The surface covered by this binder is a strongly basic patch with greasy spots set into it. It belongs to the HMG box domain-containing protein from the fungus Diversispora epigaea; HMG boxes are small helical domains, many of which bind DNA. The binder is a nanobody. Nothing here has been tested at the bench: the structures are computed, and each effect is called from how well a structure prediction model rates the interface.

Target sequence: MNSFDTLLANINRNNIHPPPEIEEVLNFFNSKKPMRDYNRCHTYKIFRYSVAKECKRIGEFNAILIGRTTNHLWNTSTSQEKAEYFNLAQRLYKKNKIYPTRRSSERKSITTVI

Starting binder sequence: QVKLEESGGGLVQAGGSLRLSCAASGSTFSIDDMGWFRQAPGKEREFVADIDLVDGSTYYADSVKGRFTIYRDNYKNTVYLQMNSLKPEDTAVYYCNAFVLVEGRDYWGQGTQVTVSS

The two are predicted to dock like this:
Amino acid sequence: MNSFDTLLANINRNNIHPPPEIEEVLNFFNSKKPMRDYNRCHTYKIFRYSVAKECKRIGEFNAILIGRTTNHLWNTSTSQEKAEYFNLAQRLYKKNKIYPTRRSSERKSITTVI
Amino acid sequence: QVKLEESGGGLVQAGGSLRLSCAASGSTFSIDDMGWFRQAPGKEREFVADIDLVDGSTYYADSVKGRFTIYRDNYKNTVYLQMNSLKPEDTAVYYCNAFVLVEGRDYWGQGTQVTVSS
């Protein structure tokens, strides 16, 4: 049994679906300094966060293997499961926009998180 | 654990070019993103550029778009920042950063000085 098959066999899907609460995701990404540009935080990154958290519980830390596993788990998720992650990504984007410190000038367009 | 070693900083005239390198060692298989931040005297550290080591996507601060290019080597343990058309306002200490998603942790290099004279 290879490392990918072993990792998949140990994953508990109930730890990935439904998505985490928005506060958990915000706290995780906002605890870093300096701040990253969350305008590019899209559905895949959030789903990968959930998969990585489960992989950490199992003891797997290899980013490439986690990425492969993320792709597999996404492709085998139901339409409703995917929609819940899309909804979380949209809410995260709106919440980050509510808290920018910038009083700027124009923002003509906003990158959409999928 | 991840350790980062920057190199390639120095003194250059405005309009010139430099290439920064960052070599990662240790648990490099865990790194999701690598990138560059910079800090000028009396200012906060600011984002410059980032590359996602899993999918290859790149991201740039508006102030450097079109002038700076981030890329990685074939082994994915070293990232480069090609800096062209340098301006005096690019003068700063440049810090390499690596992000490990499963740890929720950033790792930092010690920094390399870039000075752009007019």
């Amino acid at each position: 049994m290879n490392s990918f098959d072993t990792l998949l066999a140990n994953i508990n899907r109930n730890n990935i679906h439904p998505p985490p609460e928005i506060e958990e995701v915000l706290n995780f990404f906002n605890s870093k300094k300096p701040m990253r540009d969350y305008n590019r935080c899209h559905t895949y990154k959030i789903f990968r966060y959930s998969v990585a958290k489960e992989c950490k519980r199992i003891g797997e830390f290899n980013a490439i293997l986690i990425g492969r596993t993320t792709n597999h788990l996404w492709n085998t998720s139901t339409s409703q499961e995917k929609a819940e992650y899309f909804n979380l990504a949209q809410r995260l984007y709106k919440k980050n926009k509510i808290y920018p410190t910038r009083r700027s000038s124009e923002r003509k367009s906003i990158t959409t998180v999928i | 654990q991840v350790k980062l070693e920057e190199s390639g900083g120095g003194l250059v005239q405005a309009g010139g070019s430099l290439r920064l390198s960052c070599a990662a060692s240790g648990s490099t298989f865990s790194i999701d993103d690598m990138g560059w931040f910079r800090q000028a005297p009396g200012k906060e550290r600011e984002f410059v550029a980032d590359i996602d080591l899993v999918d290859g996507s790149t991201y740039y601060a508006d102030s450097v778009k079109g002038r700076f290019t981030i890329y990685r080597d074939n082994y994915k343990n070293t990232v480069y920042l090609q800096m062209n058309s340098l301006k005096p306002e690019d003068t700063a200490v440049y810090y390499c950063n690596a992000f490990v998603l499963v740890e929720g942790r950033d790792y930092w290099g010690q920094g390399t000085q870039v000075t752009v004279s007019s």

Residues are numbered sequentially along each chain. On the target, Lys32, Arg36, Arg40, Lys45, Arg48 and Lys56 supply positive charge, while Phe28, Pro34, Ala52, Phe61 and Ala63 offer greasy contact. The starting binder answers with acids. In CDR1, Asp32 pairs with the target's Arg48 and Asp33 with its Lys45; in CDR2, Asp50 pairs with Arg36 and Asp52 with Lys45; in CDR3, Asp106 also pairs with Arg36. The greasy part comes mostly from CDR3, where Phe99, Leu101 and Val102 pack against the target. This design is the first reference.

The first candidate carries Asp52Asn/Leu101Phe/Gly104Leu. The set likely disfavors complex formation. In the reference, Asp52 makes a salt bridge with the target's Lys45, Leu101 packs on Phe28, Arg48, Tyr49 and Ala52, and Gly104 only grazes Phe28. The model settles on no reliable pose for the variant, so its new contacts can't be read. Losing the charge at 52 may contribute, but the three edits can't be separated. The reference stays.

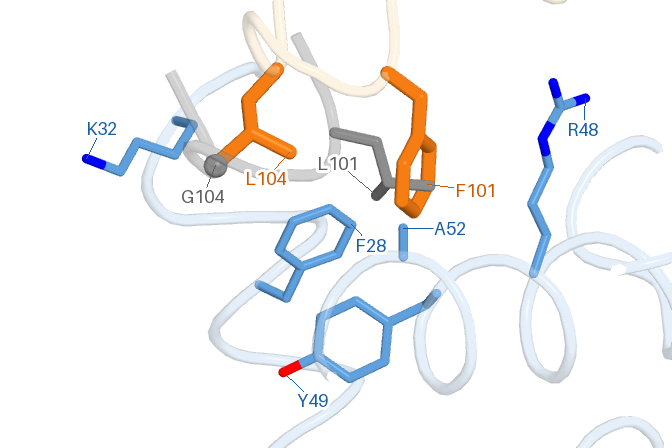
Leu101Phe and Gly104Leu beside the target's Phe28, Lys32, Arg48, Tyr49 and Ala52, with old side chains gray, new ones orange and target residues blue. The close-ups each come from a single predicted structure, whose polar contacts are dashed; only those that persist from model to model count as bonds in the text.

Next comes Asp55Phe alone, in CDR2. For this variant, predicted affinity is matched to the reference. Asp55 has no steady contact with the target, whereas Phe55 packs on the target's Tyr44, Gly67 and Asn71. The added contact lies at the margin of the interface, which may be why it counts for so little. The edit is not carried forward.

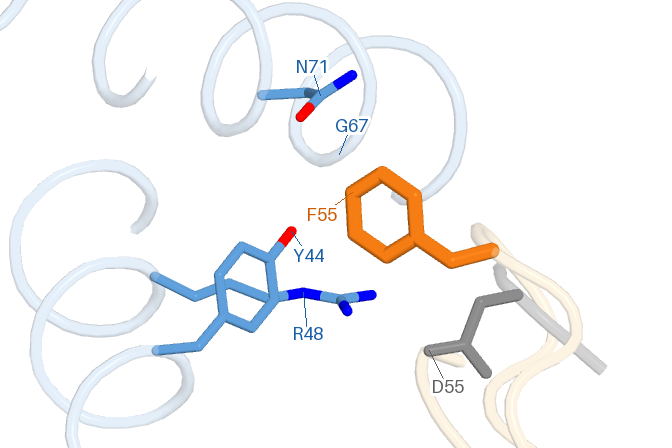
Asp55Phe in close-up with the target's Tyr44, Arg48, Gly67 and Asn71.

Another candidate combines Asp50Arg/Val54Arg/Val102Pro. Together these seem to diminish affinity, and by a large margin. Before the edits, Asp50 pairs with the target's Arg36, Val54 packs on Arg48 and Ala63, and Val102 packs on Ala52 and Phe61 while its backbone hydrogen-bonds to Lys56. No dependable pose replaces these contacts. Two new arginines facing a basic surface would be expected to repel it, though proline at 102 could also do harm, and nothing here divides the blame. The reference is unchanged.

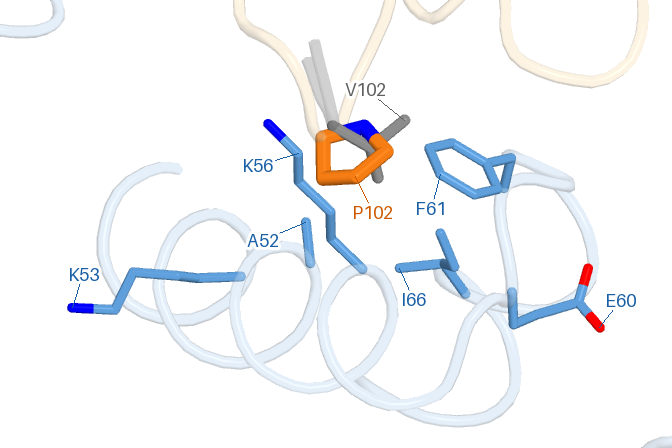
Val102Pro laid onto the earlier design's pose, with the target's Ala52, Lys53, Lys56, Glu60, Phe61 and Ile66.

Phe29Pro/Asp52Glu/Leu101Val touches CDR1, CDR2 and CDR3 at once. The model expects this binder to bind the target no differently. Pro29 loses the backbone hydrogen bond that Phe29 makes with the target's Ala63. Glu52 keeps the salt bridge with Lys45, as one acid standing in for another plausibly would. Val101 gives up Phe28 and Ala52 but packs on Phe29, Lys45, Arg48 and Tyr49 of the target. The pose shifts, and contacts are both won and lost elsewhere, so the even result is a net one. None of the edits is kept.

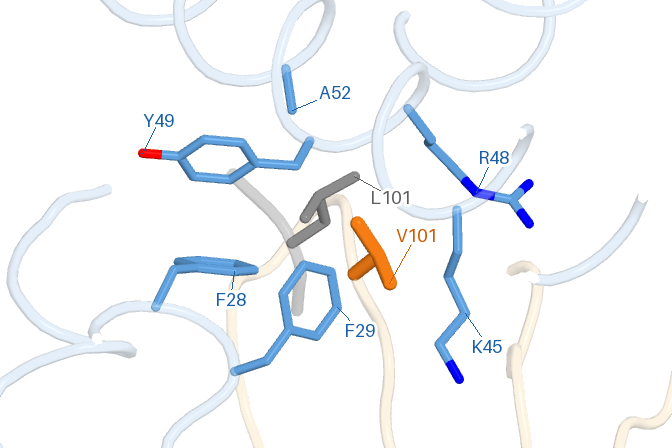
Leu101Val in close-up with the target's Phe28, Phe29, Lys45, Arg48, Tyr49 and Ala52.

The next set is Phe29Ser/Glu103Met/Asp106Asn, one edit in CDR1 and two in CDR3. The binder with these edits is predicted to outbind the reference. On paper it gives things up: the backbone hydrogen bond from 29 to the target's Ala63 is gone, and so is the salt bridge from 106 to Arg36. In return, Asn106 packs on Pro34, Met103 lightly touches Lys56 and Phe61, and in a shifted pose Leu101 reaches Phe29 and Val102 reaches Ile66. That extra greasy contact may help, but the contacts don't fully explain the gain, and no single edit can claim it. All three carry forward into the new reference.

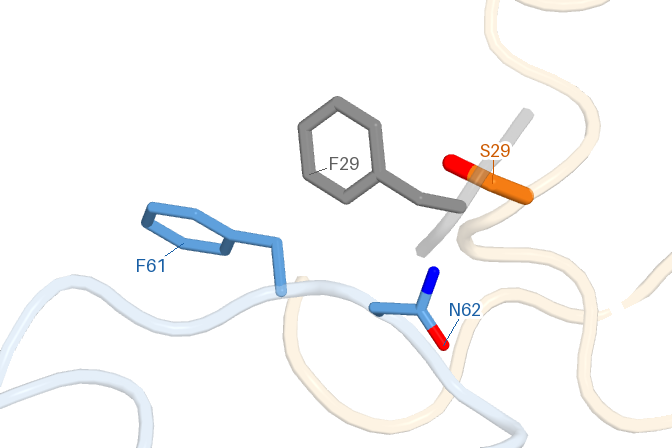
Phe29Ser in close-up with the target's Phe61 and Asn62.

Asp55Phe returns, now on the new reference. It likely leaves complex formation unaffected. Again Asp55 has no steady partner, and again Phe55 packs on the target's Tyr44, Gly67 and Asn71, this time with a shift in the pose. An aromatic ring can evidently be accommodated here, but the predicted benefit is nil on either background. The reference keeps Asp55.

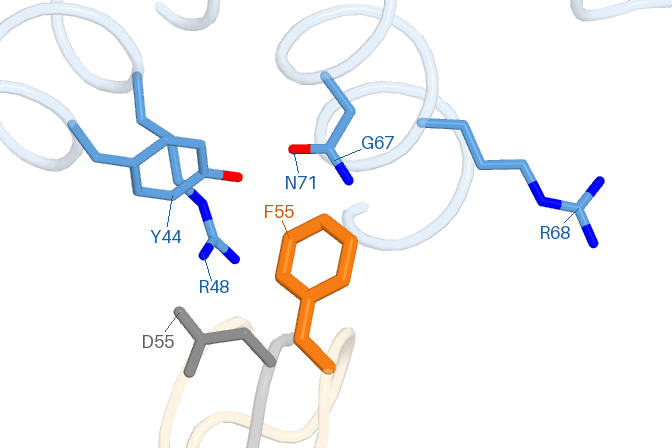
Asp55Phe on the newer design, with the target's Tyr44, Arg48, Gly67, Arg68 and Asn71.

Tyr59Asp/Val102Phe/Asn106Asp follows, the last of these restoring the starting residue. For this variant, predicted affinity is greatly decreased relative to the reference. Tyr59, in CDR2, had packed on the target's Arg40, Val102 on Ala52 and Ile66, and Asn106 on Pro34. The variant has no trustworthy pose to compare. Phenylalanine is much larger than valine and may not fit the space at 102, but the other two edits could share responsibility. Nothing is carried forward.

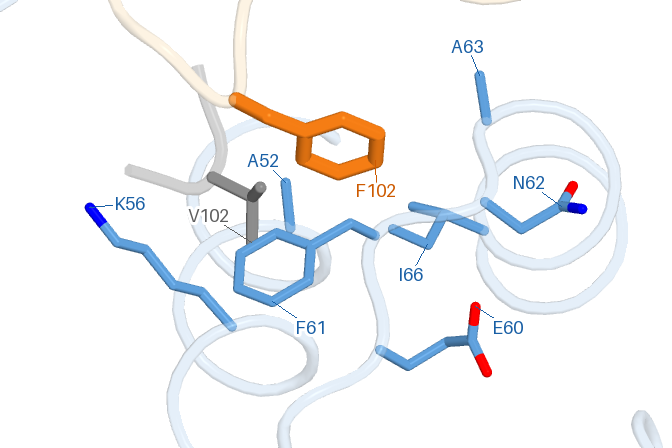
Val102Phe in close-up with the target's Ala52, Lys56, Glu60, Phe61, Asn62, Ala63 and Ile66.

Asp33Glu is a single edit in CDR1. It seems to enhance affinity. Asp33 makes one salt bridge, to the target's Lys45; Glu33 makes three, to Lys33, Arg36 and Lys45. The acid is the same but its side chain is one carbon longer, which probably lets it serve several basic residues together. The shifted pose costs Leu101 its packing on Phe29 and Val102 its packing on Ala52, a price the model evidently accepts. Glu33 joins the reference.

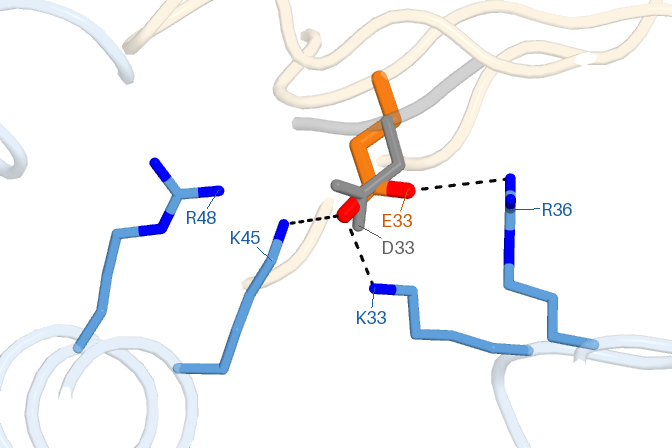
Asp33Glu in close-up with the target's Lys33, Arg36, Lys45 and Arg48.

Val102Asp tests the CDR3 valine by itself. The edit is predicted to make the binder bind the target far worse. Val102 packs on the target's Lys56, Phe61 and Ile66, and with aspartate no reliable pose remains. A lysine is nearby, but a charged side chain is poorly suited to the greasy contact with Phe61 and Ile66, which likely outweighs any attraction. Val102 stays.

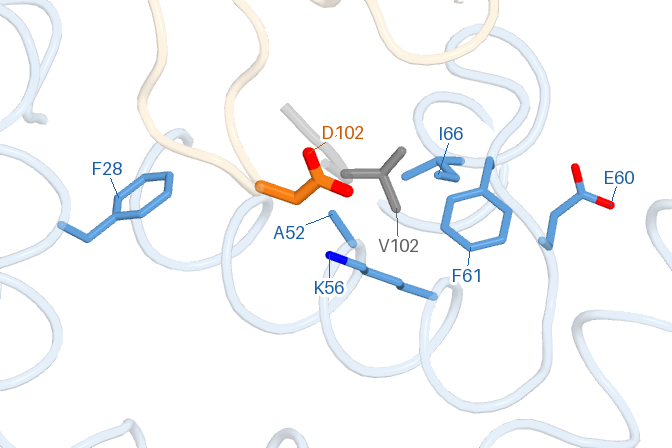
Val102Asp in close-up with the target's Phe28, Ala52, Lys56, Glu60, Phe61 and Ile66.

Val102Ile is a far gentler change at the same place. Even so, the binder with it underperforms the reference by a wide margin in the prediction. Ile102 still packs on the target's Lys56 and Phe61 and picks up Ala52, losing Ile66. Elsewhere Val54 gains Gly67 and Asn106 loses Pro34. These modest exchanges don't account for so large a drop; perhaps there is simply little room for a bigger side chain. The reference holds.

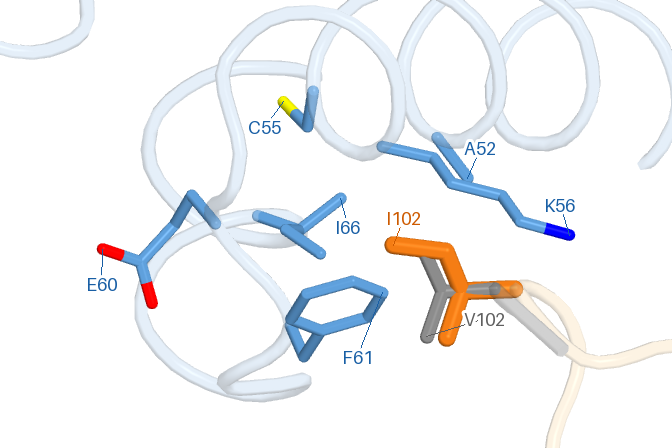
Val102Ile in close-up with the target's Ala52, Cys55, Lys56, Glu60, Phe61 and Ile66.

Gly104Asp moves two positions along CDR3. It likely disfavors complex formation, and strongly. Gly104 merely brushes the target's Phe28 and Lys32, while Asp104 packs on both and adds a salt bridge with Lys32. The contacts alone would suggest a gain, so they don't explain the result. One possibility is that the loop relies on glycine's backbone freedom, which any other residue reduces. Gly104 remains.

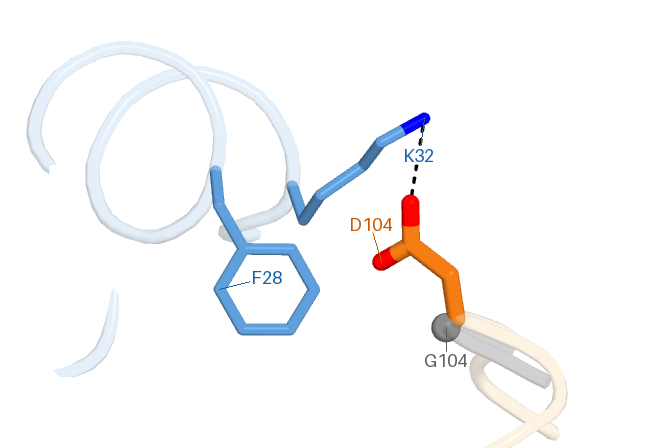
Gly104Asp in close-up with the target's Phe28 and Lys32.

Val102Met puts a longer, flexible, still greasy side chain at 102. For this variant, predicted affinity is sharply decreased relative to the reference. The valine's packing on the target's Lys56, Phe61 and Ile66 has no readable replacement, because the pose is not reliable. Since methionine is also hydrophobic, size or shape is the likelier problem. The reference is unchanged.

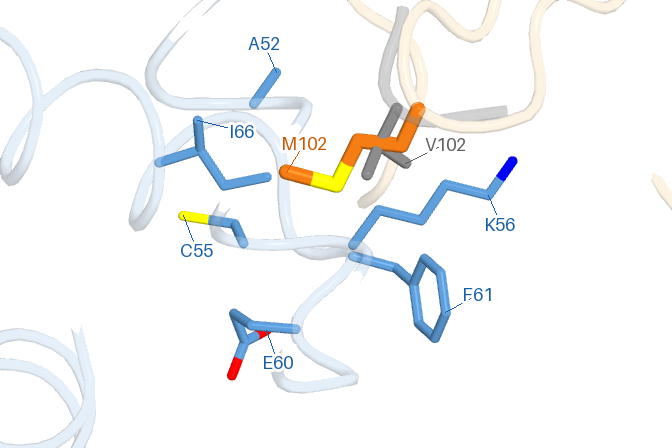
Val102Met laid onto the earlier design's pose, with the target's Ala52, Cys55, Lys56, Glu60, Phe61 and Ile66.

Ser29Thr/Phe99Val/Gly104Asn spans CDR1 and CDR3. The set seems to diminish affinity. Thr29 preserves the backbone hydrogen bond with the target's Ala63 that Ser29 makes in the current reference. Val99 packs only on Lys32, where Phe99 had also covered Phe28 and Lys33. Asn104 packs on Phe28, which glycine only grazed. The pose shifts, Leu101 loses Tyr49, and Asn106 loses Pro34. The smaller side chain at 99 plausibly costs contact, but the edits were made together. None is adopted.

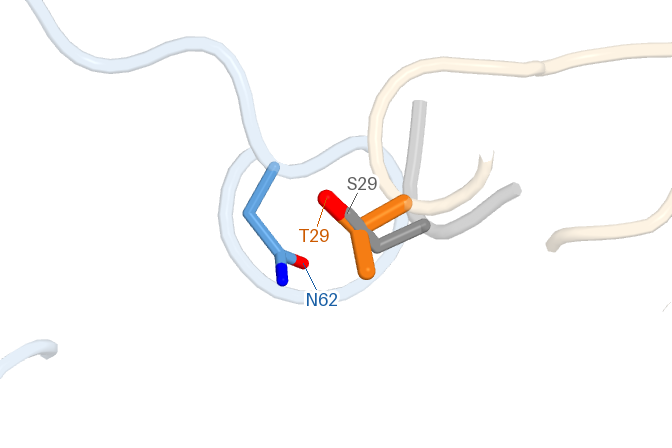
Ser29Thr in close-up with the target's Asn62.

Asp32Ser, in CDR1, removes an acid. It is predicted to make the binder bind the target better. In the current reference Asp32 no longer holds a salt bridge and only skims the target's Arg48 and Ala63; Ser32 skims Ala63 alone. As the pose shifts, Glu33 gains a salt bridge with Arg48 and gives up Lys33, and Asn106 gains Met35. Ser30 loses its hydrogen bond to the backbone of Phe61, and Phe99 its packing on Lys33. Removing a competing acid may free Arg48 for Glu33. Ser32 carries forward.

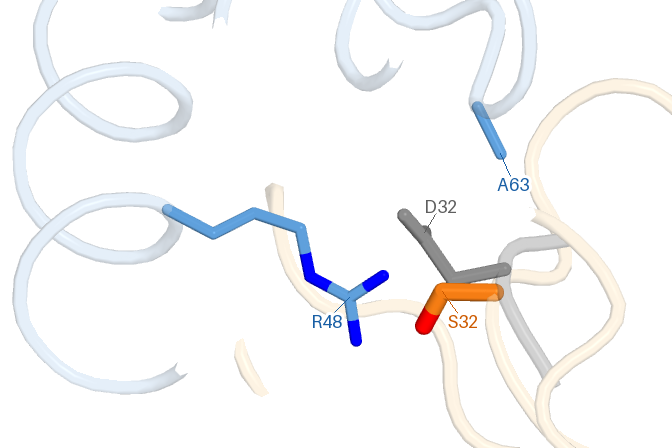
Asp32Ser in close-up with the target's Arg48 and Ala63.

Leu53Lys is a single edit in CDR2. The binder with it matches the reference in the prediction. Both Leu53 and Lys53 make only light contact with the target's Ile64. Around them, Val54 gains Gly67 and Trp108 gains Pro34, while Phe37 and Asn106 both lose Met35. A side chain so little engaged probably has little influence, whatever its charge. Leu53 is retained.

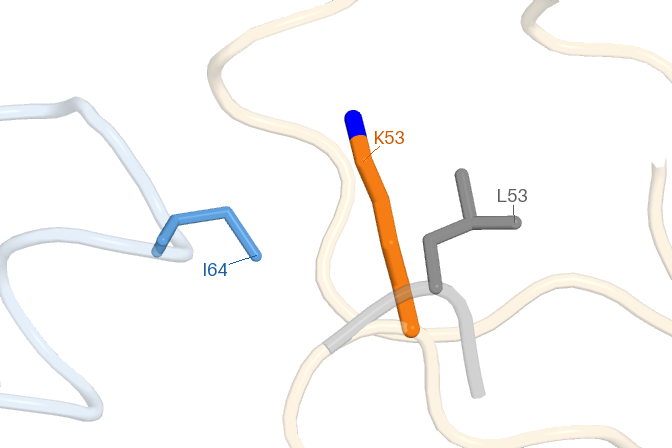
Leu53Lys in close-up with the target's Ile64.

Asp50Arg/Ser57His/Leu101Asn changes two CDR2 positions and one in CDR3. The set likely disfavors complex formation, by a large margin. Asp50 forms salt bridges with the target's Arg36 and Arg40, Ser57 barely meets Arg107, and Leu101 packs on Phe28, Arg48, Tyr49 and Ala52. No reliable pose survives. Placing arginine opposite two arginines should be unfavorable, and a polar asparagine is a poor match for Leu101's greasy contacts, yet the shares can't be assigned. The reference stays.

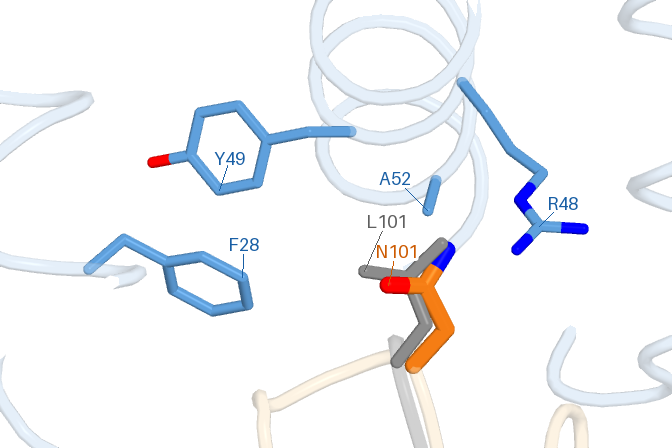
Leu101Asn laid onto the earlier design's pose, with the target's Phe28, Arg48, Tyr49 and Ala52.

Gly104Tyr places a large aromatic in CDR3. For this variant, predicted affinity is decreased relative to the reference. Tyr104 packs on the target's Phe28 and Tyr49, where glycine only touched Phe28, and Asn106 loses Met35. More aromatic contact fails to help, which again fits a loop that prefers glycine, though the contacts don't prove it. Gly104 is kept.

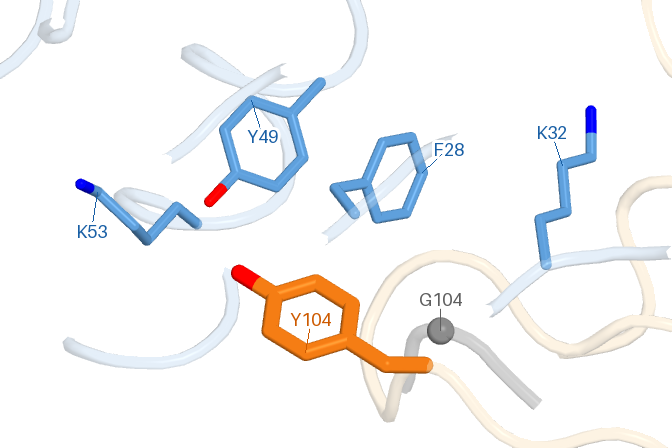
Gly104Tyr in close-up with the target's Phe28, Lys32, Tyr49 and Lys53.

The overall best is therefore the reference carrying Phe29Ser, Asp32Ser, Asp33Glu, Glu103Met and Asp106Asn, predicted to bind far better than the starting design.

Best binder sequence: QVKLEESGGGLVQAGGSLRLSCAASGSTSSISEMGWFRQAPGKEREFVADIDLVDGSTYYADSVKGRFTIYRDNYKNTVYLQMNSLKPEDTAVYYCNAFVLVMGRNYWGQGTQVTVSS

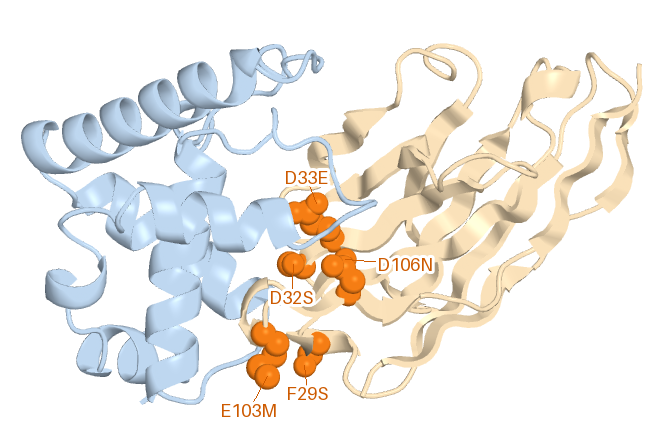
The whole complex, target pale blue and binder pale orange, with side chains that differ from the start shown as orange spheres.

What the predictions favor for this target is acid where it meets the basic patch, and compact greasy side chains beside it. Glu33 is the clearest charged lesson: alone, it improves on aspartate, and in the best design it reaches Arg36, Arg40, Lys45 and Arg48 of the target. Asp50 and Asp52 also pair with basic residues. Arginine at 50 appears only in sets that do far worse, so it is best avoided, with some doubt about its own share; glutamate at 52 was tolerated within a mixed set. More acid is not always better, since serine beats aspartate at 32.

Position 102 wants valine. Aspartate, isoleucine and methionine each do far worse alone, and proline and phenylalanine appear only in sets that fail as badly. Position 104 favors glycine: aspartate and tyrosine each hurt alone, despite added contacts. Leu101 and Phe99 supply greasy packing around Phe28 and are sensibly kept, although their replacements were tested only in combination. Ser29, Met103 and Asn106 arrived together, so their merit is shared. Positions 53 and 55 look permissive, with little to gain from the changes tried. Above all, a new contact is no guarantee of a better predicted binder.